# Residue replacements in a minibinder against a DOMON domain-containing protein

The target was a DOMON domain-containing protein from Caenorhabditis angaria.

Target sequence: MLAKLFILLISINSAFSATCSFSRSNIVASWKYTNNAIQISFTNRNIQNNQWTAIAFGQSMQNLSVIIFQVMNNQVTVRTGVTTGYGPPTLDSSLKASPQYVNLSGTTLNAVVNVPMSFNGMQLSSCQTWNFVESGPIQNGAIGHHTSSPFSVNNVCPTQCR

Starting binder sequence: SGFYSFDDALDQYRLSGGRPSPRAVRAKRRLSRAMDAAERALARFDASGGSSAADRRRLERRLRRELNRLDRDLLAEIARDRRRQ

Co-folded model of the target and the binder:
Amino acid sequence: MLAKLFILLISINSAFSATCSFSRSNIVASWKYTNNAIQISFTNRNIQNNQWTAIAFGQSMQNLSVIIFQVMNNQVTVRTGVTTGYGPPTLDSSLKASPQYVNLSGTTLNAVVNVPMSFNGMQLSSCQTWNFVESGPIQNGAIGHHTSSPFSVNNVCPTQCR
Amino acid sequence: SGFYSFDDALDQYRLSGGRPSPRAVRAKRRLSRAMDAAERALARFDASGGSSAADRRRLERRLRRELNRLDRDLLAEIARDRRRQ
């Protein structure tokens, strides 16, 4: 009787745990809510020159807000934008997120980015699907088709991550 | 330049506990094949000495329209499956 109640309490606590990190293949990310923004720590352990990697918020290519890290000439360029269907994203003329740290060492990209609670209309103050693109090529200065399916994390509620 | 997805709607449905129907699985396969085909079509255009930017833009628009149609079909199949589950 007591053991069954203990198991139930553990299950309830697990069901209420917030998702505040992600690790799969070469992607390691974590995030926390601080100063009315979301600070995302993002690592890609295998990104090559002339490749890109990305974080995308939302459930469909019809409306995603994206952060794109492009490696060109062994330097990282950070871009932000939106998707409104299949095709190239509409890139912001100026960044809508704030990189605090970006470093490429060998094939390892480490970044810390502050993202506003309303990021290109995506309300990150609400629970959202987060998506990670591991890598894709850069072709003629533009991002191209990635080599593996994106990794998704459903029901990410970043305001619960301190 | 391209025809890639930052998300995977079928994977999202599975992660939420959904069980995709055979129709939804087929719709995803059609979309995936179409993305591969679009990449090949652009590669062939660029390799053939396709120097006209206008012709390339026309091809890209046609490929984009087809991918958006297949994506809508996939989302509709997922919506149907969600209503049944």

All structures and binding effects here were computed rather than measured, so experiments might show something different.

Step 1. S1T/Y4Q/Q12D changed the binder's opening loop and first helix. Ser1 had only grazed the target, Tyr4 had rested against the target's Trp52, Pro89 and Ile143 through His145, and Gln12 had hydrogen-bonded to the target's Gln59 and Asn154. The variant's predicted affinity, set against the starting design, came out behind. Its placement was too uncertain to show new contacts. Losing the aromatic ring may have cost packing, but no replacement was tested alone.

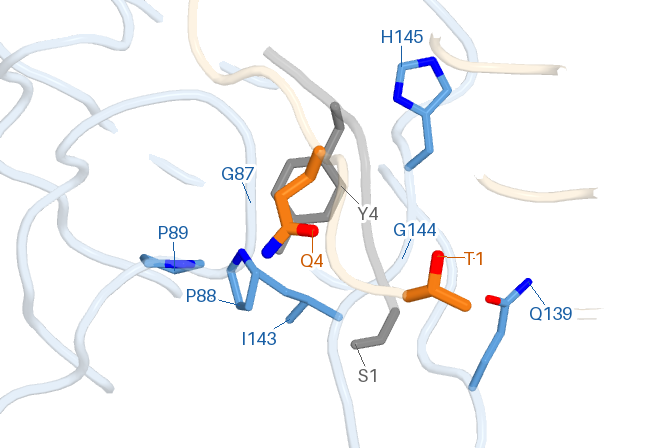
Y4Q and S1T near the target's Pro89, Ile143 and His145, with old side chains gray, new ones orange and target residues blue. The close-ups each come from a single predicted structure, whose polar contacts are dashed; only those that persist from model to model count as bonds in the text.

Step 2. Q12N/D36E/N68D shortened the binder's Gln12, lengthened Asp36 in its second helix and put a charge at Asn68 in its third. Asp36 had brushed the target's His145, while Asn68 had hydrogen-bonded to the backbone of target Tyr86. This variant was expected to bind far more weakly than the starting design, and no reliable complex emerged. Aspartate cannot donate a hydrogen bond as asparagine can, which may have mattered at position 68.

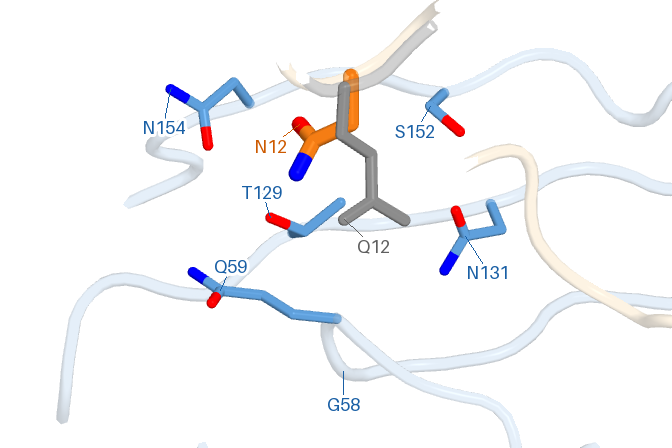
Q12N beside the target's Gln59, Thr129 and Asn154.

Step 3. Q12K/M35W/D36E revisited the binder's Gln12 and Asp36 and enlarged its Met35, which had lain against the target's Tyr86. Versus the starting design, it was predicted to bind far worse. Without a dependable structure the cause stayed open, though tryptophan may have been too bulky beside that tyrosine.

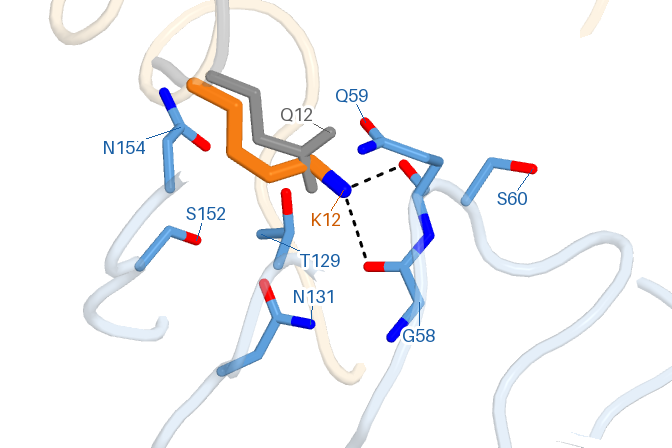
Q12K with the target's Gln59, Ser60, Thr129 and Asn154.

Step 4. G2R/Q12R/D36Y placed large side chains at the binder's hydrogen-bonding Gln12 and at Gly2 and Asp36, both on the fringe of the interface. Afterward, the modelled binder held on far more loosely than the starting design. It could not be placed with confidence, so no contacts explained the loss, and the starting design remained the best design so far.

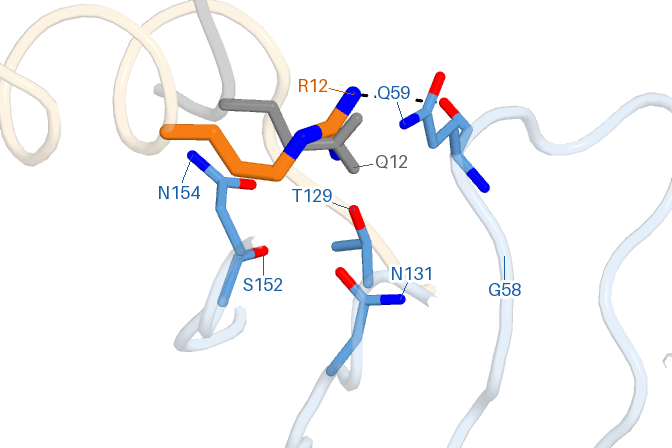
Q12R near the target's Gln59, Asn131 and Asn154.

Step 5. F3M/D7N/S32D altered the binder's loop and second helix. Phe3 had skimmed the target's His145, Asp7 had touched target Ser60 and Leu64 and hydrogen-bonded to the backbone of Met61, and Ser32 had made no lasting contact. The computed affinity came out far ahead of the starting design, and all three replacements were carried forward. Asn7 kept the old contacts and added a hydrogen bond to the backbone of target Gln59, plausibly because an amide can donate as well as accept. The binder's Met3 backbone and Asp36 now bonded to target His145, while its Asp32 stayed out of contact. Credit could not be divided among the replacements.

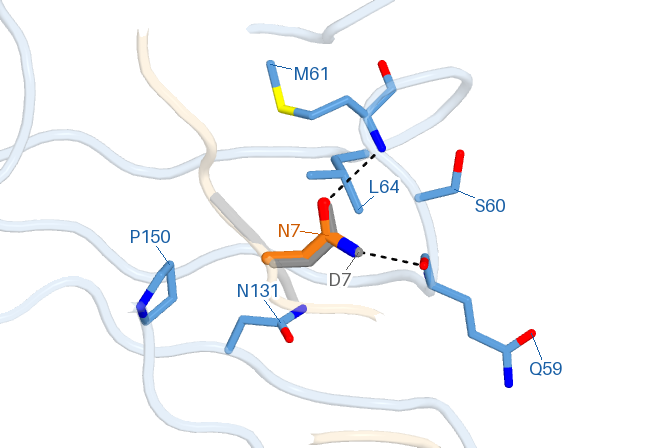
D7N among the target's Gln59, Ser60, Met61 and Leu64.

Step 6. D8T/Q12D/R64Y changed the binder's first and third helices. Asp8 had hardly met the target, Gln12 had been bonding to target Gly58, Asn131 and Asn154, and Arg64 had leaned on target Tyr86 and Gly87. The variant was expected to bind more tightly than the best design so far, and it took that place. The binder shifted: Thr8 paired backbone to backbone with target Gln59 and touched Thr129, Asp12 hydrogen-bonded to target Gln59, Thr129 and Asn154, and Tyr64 kept the arginine's partners. These neutral polar groups around position 12 probably suited a carboxylate, helping offset packing lost by the binder's Tyr4. Q12D had also appeared in step 1, so its companions evidently mattered.

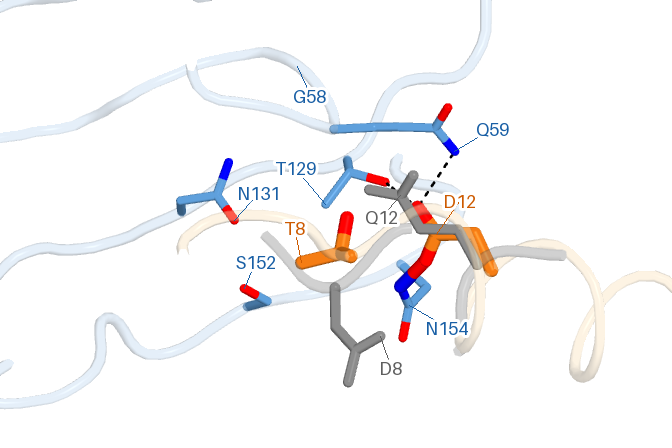
Q12D and D8T near the target's Gln59, Thr129 and Asn154, with the old binder overlaid on the new pose.

Step 7. A9T/M35Y/L67W enlarged the binder's Ala9, which had grazed target Gln59, and its Met35 and Leu67, which had both pressed on target Tyr86. Versus the best design so far, predicted binding was far worse. Thr9 met target Gln59, and Tyr35 and Trp67 both reached target His145, but the binder moved and its Phe6 lost a backbone hydrogen bond to target Met61. The larger rings may have gained their contacts at the expense of the overall fit.

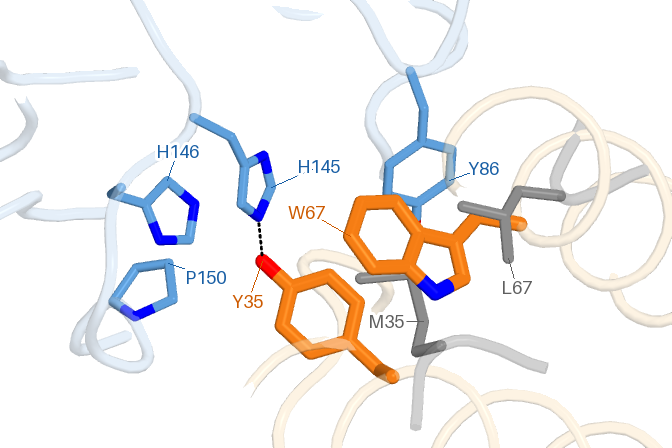
M35Y and L67W beside the target's Tyr86, His145 and His146.

Step 8. Y4L/F6H/N7Y rewrote the binder's loop. Tyr4 had brushed target His146, Phe6 had nestled among target Ala56, Met61, Leu64, Asn131 and Pro150, and Asn7 had touched target Ser60. Afterward, the modelled binder held on far more loosely than the best design so far. In a shifted pose, His6 bonded to target Ser149, Leu4 met target Pro150 and Tyr7 met target Gln59, while the binder's Thr8 and Asp12 lost hydrogen bonds. Polar histidine was probably a poor substitute in that largely hydrophobic patch.

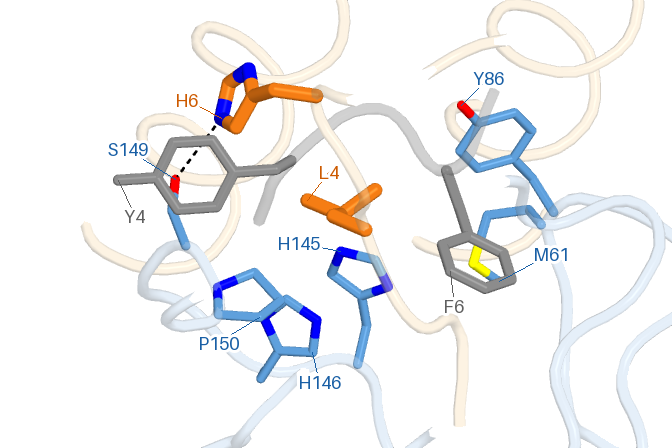
Y4L and F6H near the target's Met61, His146, Ser149 and Pro150, with the old binder overlaid on the new pose.

Step 9. D12S/L67F/R72Y replaced the binder's Asp12, bonded to target Gln59, Thr129 and Asn154; its Leu67, against target Tyr86; and its Arg72, bonded to target Gln62. The predicted affinity came out far behind the best design so far. No trustworthy arrangement was found, though serine may have been too short to sustain the aspartate's network.

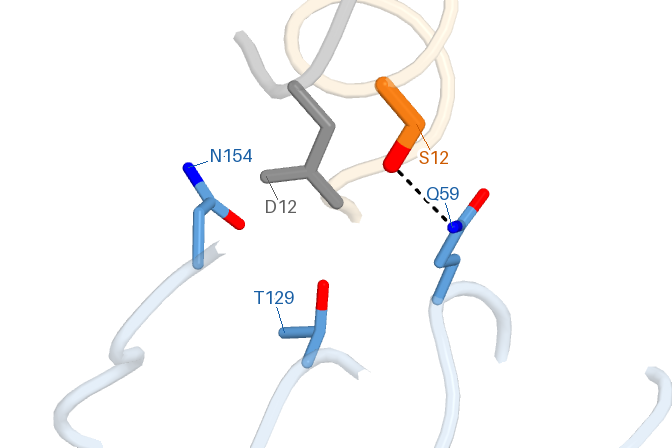
D12S with the target's Gln59, Thr129 and Asn154.

Step 10. M3F/T8D/Y13F changed the binder's Met3, which had lain on target His145; its Thr8, which had engaged target Gln59 and Thr129; and its Tyr13, which had no regular partner. The variant was expected to bind far more weakly than the best design so far. Phe3 still met target His145 and Phe13 stayed clear, but Asp8 lost contact as the binder shifted, and Asp12 gave up bonds to target Thr129 and Asn154. Aspartates one helical turn apart may have repelled each other.

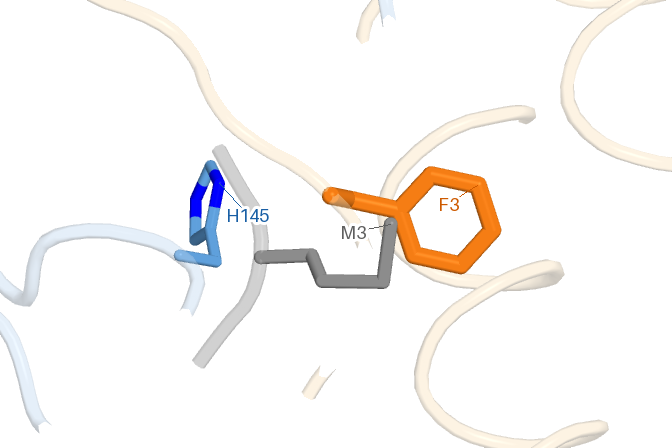
M3F beside the target's His145, with the old binder overlaid on the new pose.

Step 11. G2N/L67W/D71T altered the binder's Gly2, loosely near target His146; its Leu67, against target Tyr86; and its Asp71, hydrogen-bonded to target Ser60 and Tyr86. Versus the best design so far, it was computed to bind far worse. The complex was too uncertain to interpret, although crowding by tryptophan would also fit step 7.

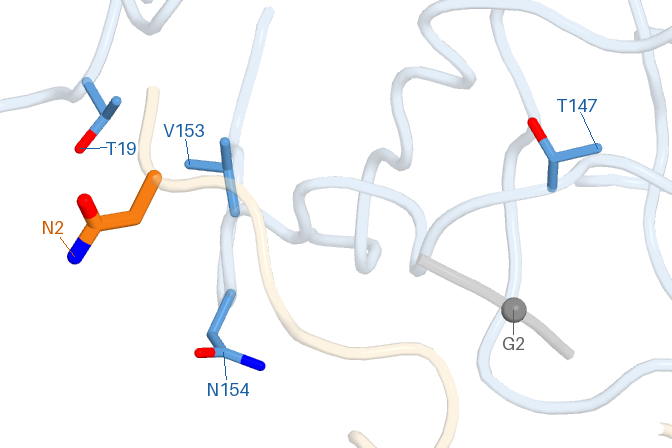
G2N with the target's Thr19, Thr147, Val153 and Asn154, the variant overlaid on the earlier design's pose.

Step 12. M3Y/N7T/M35T replaced binder residues that had touched the target's His145, Ser60 and Tyr86, respectively. Afterward, the binder's predicted hold was far looser than that of the best design so far. Tyr3 spread across target Gly87, Pro88 and Ile143 through His145, and Thr7 bonded to the backbone of target Gln59. However, Thr35 no longer reached the target, and the binder's Phe6 and Asp71 lost hydrogen bonds. Those losses apparently outweighed the added packing.

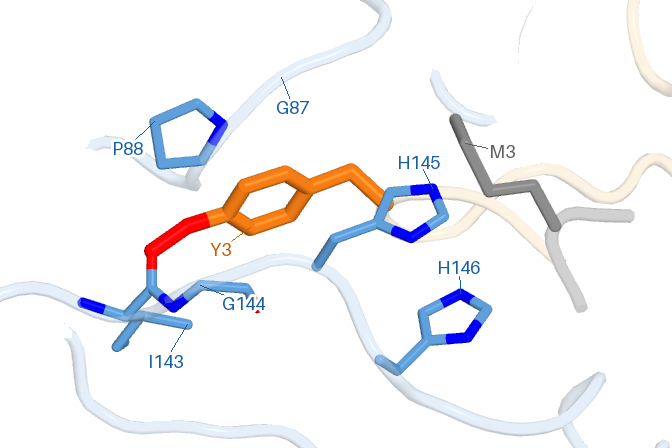
M3Y near the target's Pro88, Ile143 and His145, with the old binder overlaid on the new pose.

Step 13. S5L/F6P/M35L changed the binder's Ser5, which had only skimmed target Tyr86; its Phe6, which had covered the patch around target Met61 and Leu64; and its Met35, against target Tyr86. The computed affinity came out ahead of the best design so far, and all three replacements were kept. Leu5 took over the patch at target Met61, Leu64, Asn131 and Pro150, Pro6 rested on target Pro150, and Leu35 stayed on target Tyr86. The binder's Met3 now lay among target Trp52, Met61, Val66, Ile68 and Ile143, and its Gly2 and Tyr4 backbones bonded to target His146. Proline may have steadied a loop shape that buried both Met3 and Leu5.

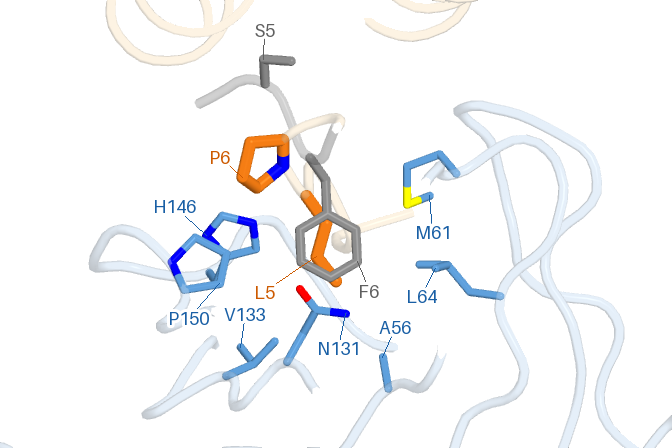
F6P and S5L among the target's Met61, Leu64, Asn131 and Pro150.

Step 14. G2R/M3F/D12Q replaced the binder's Gly2, backbone-paired with target Ile143 and His146; its Met3, in the pocket by target Trp52; and its hydrogen-bonding Asp12. The variant was expected to bind more weakly than the best design so far. Arg2 made only glancing contact, Phe3 stayed in the pocket but lost target Ile68 and Ile143, and Gln12 bonded to target Asn155 instead of the aspartate's partners. Glycine's small size and flexibility may have been needed for the backbone pairing.

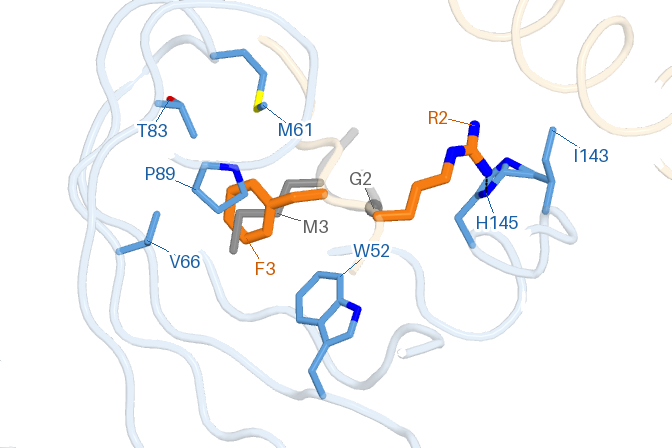
M3F and G2R near the target's Trp52, Met61, Val66 and His145.

Step 15. L5R/Y64Q/L75M changed the binder's Leu5, on the patch by target Leu64; its Tyr64, across target Tyr86 through Pro88; and its Leu75, against target Ser60 and Gln62. Versus the best design so far, modelled binding was far worse. Arg5 kept the leucine's partners, but Gln64 lost target Pro88, Met75 scarcely made contact, and the binder's Met3 lost some pocket packing. Holding a charge against a mostly nonpolar surface was probably costly, even with the same neighbors.

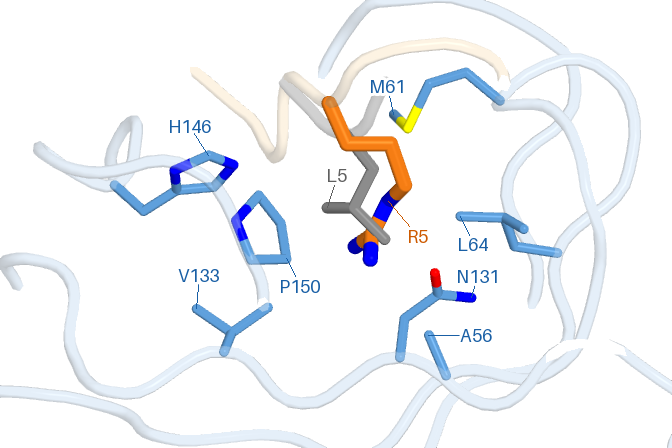
L5R beside the target's Met61, Leu64, Asn131 and Pro150.

Step 16. L5V/D11P/L35Y altered the binder's Leu5 on that same patch, its Asp11, faintly touching target Asn154, and its Leu35, against target Tyr86. Afterward, the binder was predicted to hold on far more loosely than the best design so far. Val5 fell short of target Pro150, Pro11 had no stable contact, and Tyr35 merely brushed target Tyr86 and His145. Valine may have underfilled the patch, and proline may have distorted the first helix.

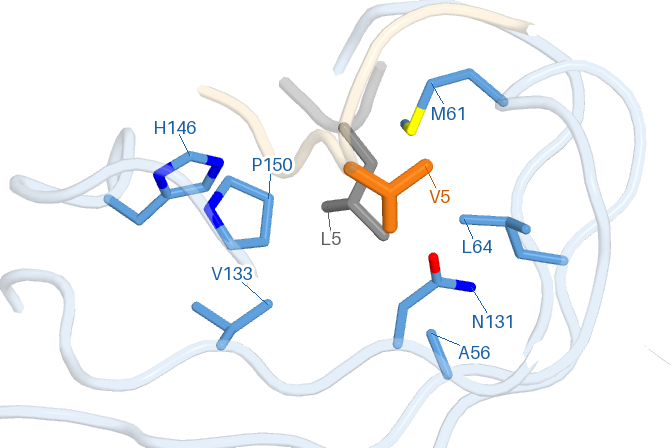
L5V with the target's Met61, Leu64, Asn131 and Pro150.

The best design overall came from step 13 and combined F3M/D7N/S32D, D8T/Q12D/R64Y and S5L/F6P/M35L. It was predicted to bind far better than the start, with a confidently modelled interface.

Final binder sequence: SGMYLPNTALDDYRLSGGRPSPRAVRAKRRLDRALDAAERALARFDASGGSSAADRRRLERRLYRELNRLDRDLLAEIARDRRRQ

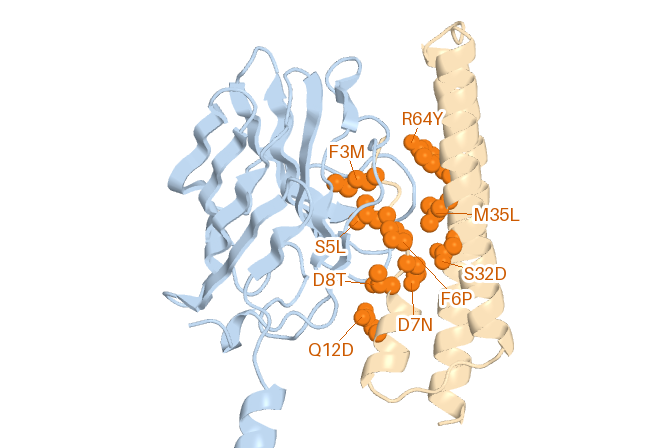
The whole final complex, with the target pale blue, the binder pale orange and side chains that differ from the start as orange spheres.

Because replacements always came in groups, preferences at single positions remained inferences. In the binder's loop, the predictions favored glycine at 2 for backbone pairing, methionine at 3 for the hydrophobic pocket by target Trp52, and leucine at 5, followed by proline, for the patch by target Met61 and Leu64. Against the target's polar Gln59, Ser60, Thr129 and Asn154, they favored neutral polar residues at binder positions 7 and 8 together with aspartate at 12. Around target Tyr86, they favored leucines at binder positions 35 and 67, tyrosine at 64, and hydrogen bonds from the binder's Asn68 and Asp71. They disfavored variants carrying aromatic rings at 35 or 67, a charged or shorter side chain in place of Leu5, a side chain at 2, acids at both 8 and 12, or proline within the first helix.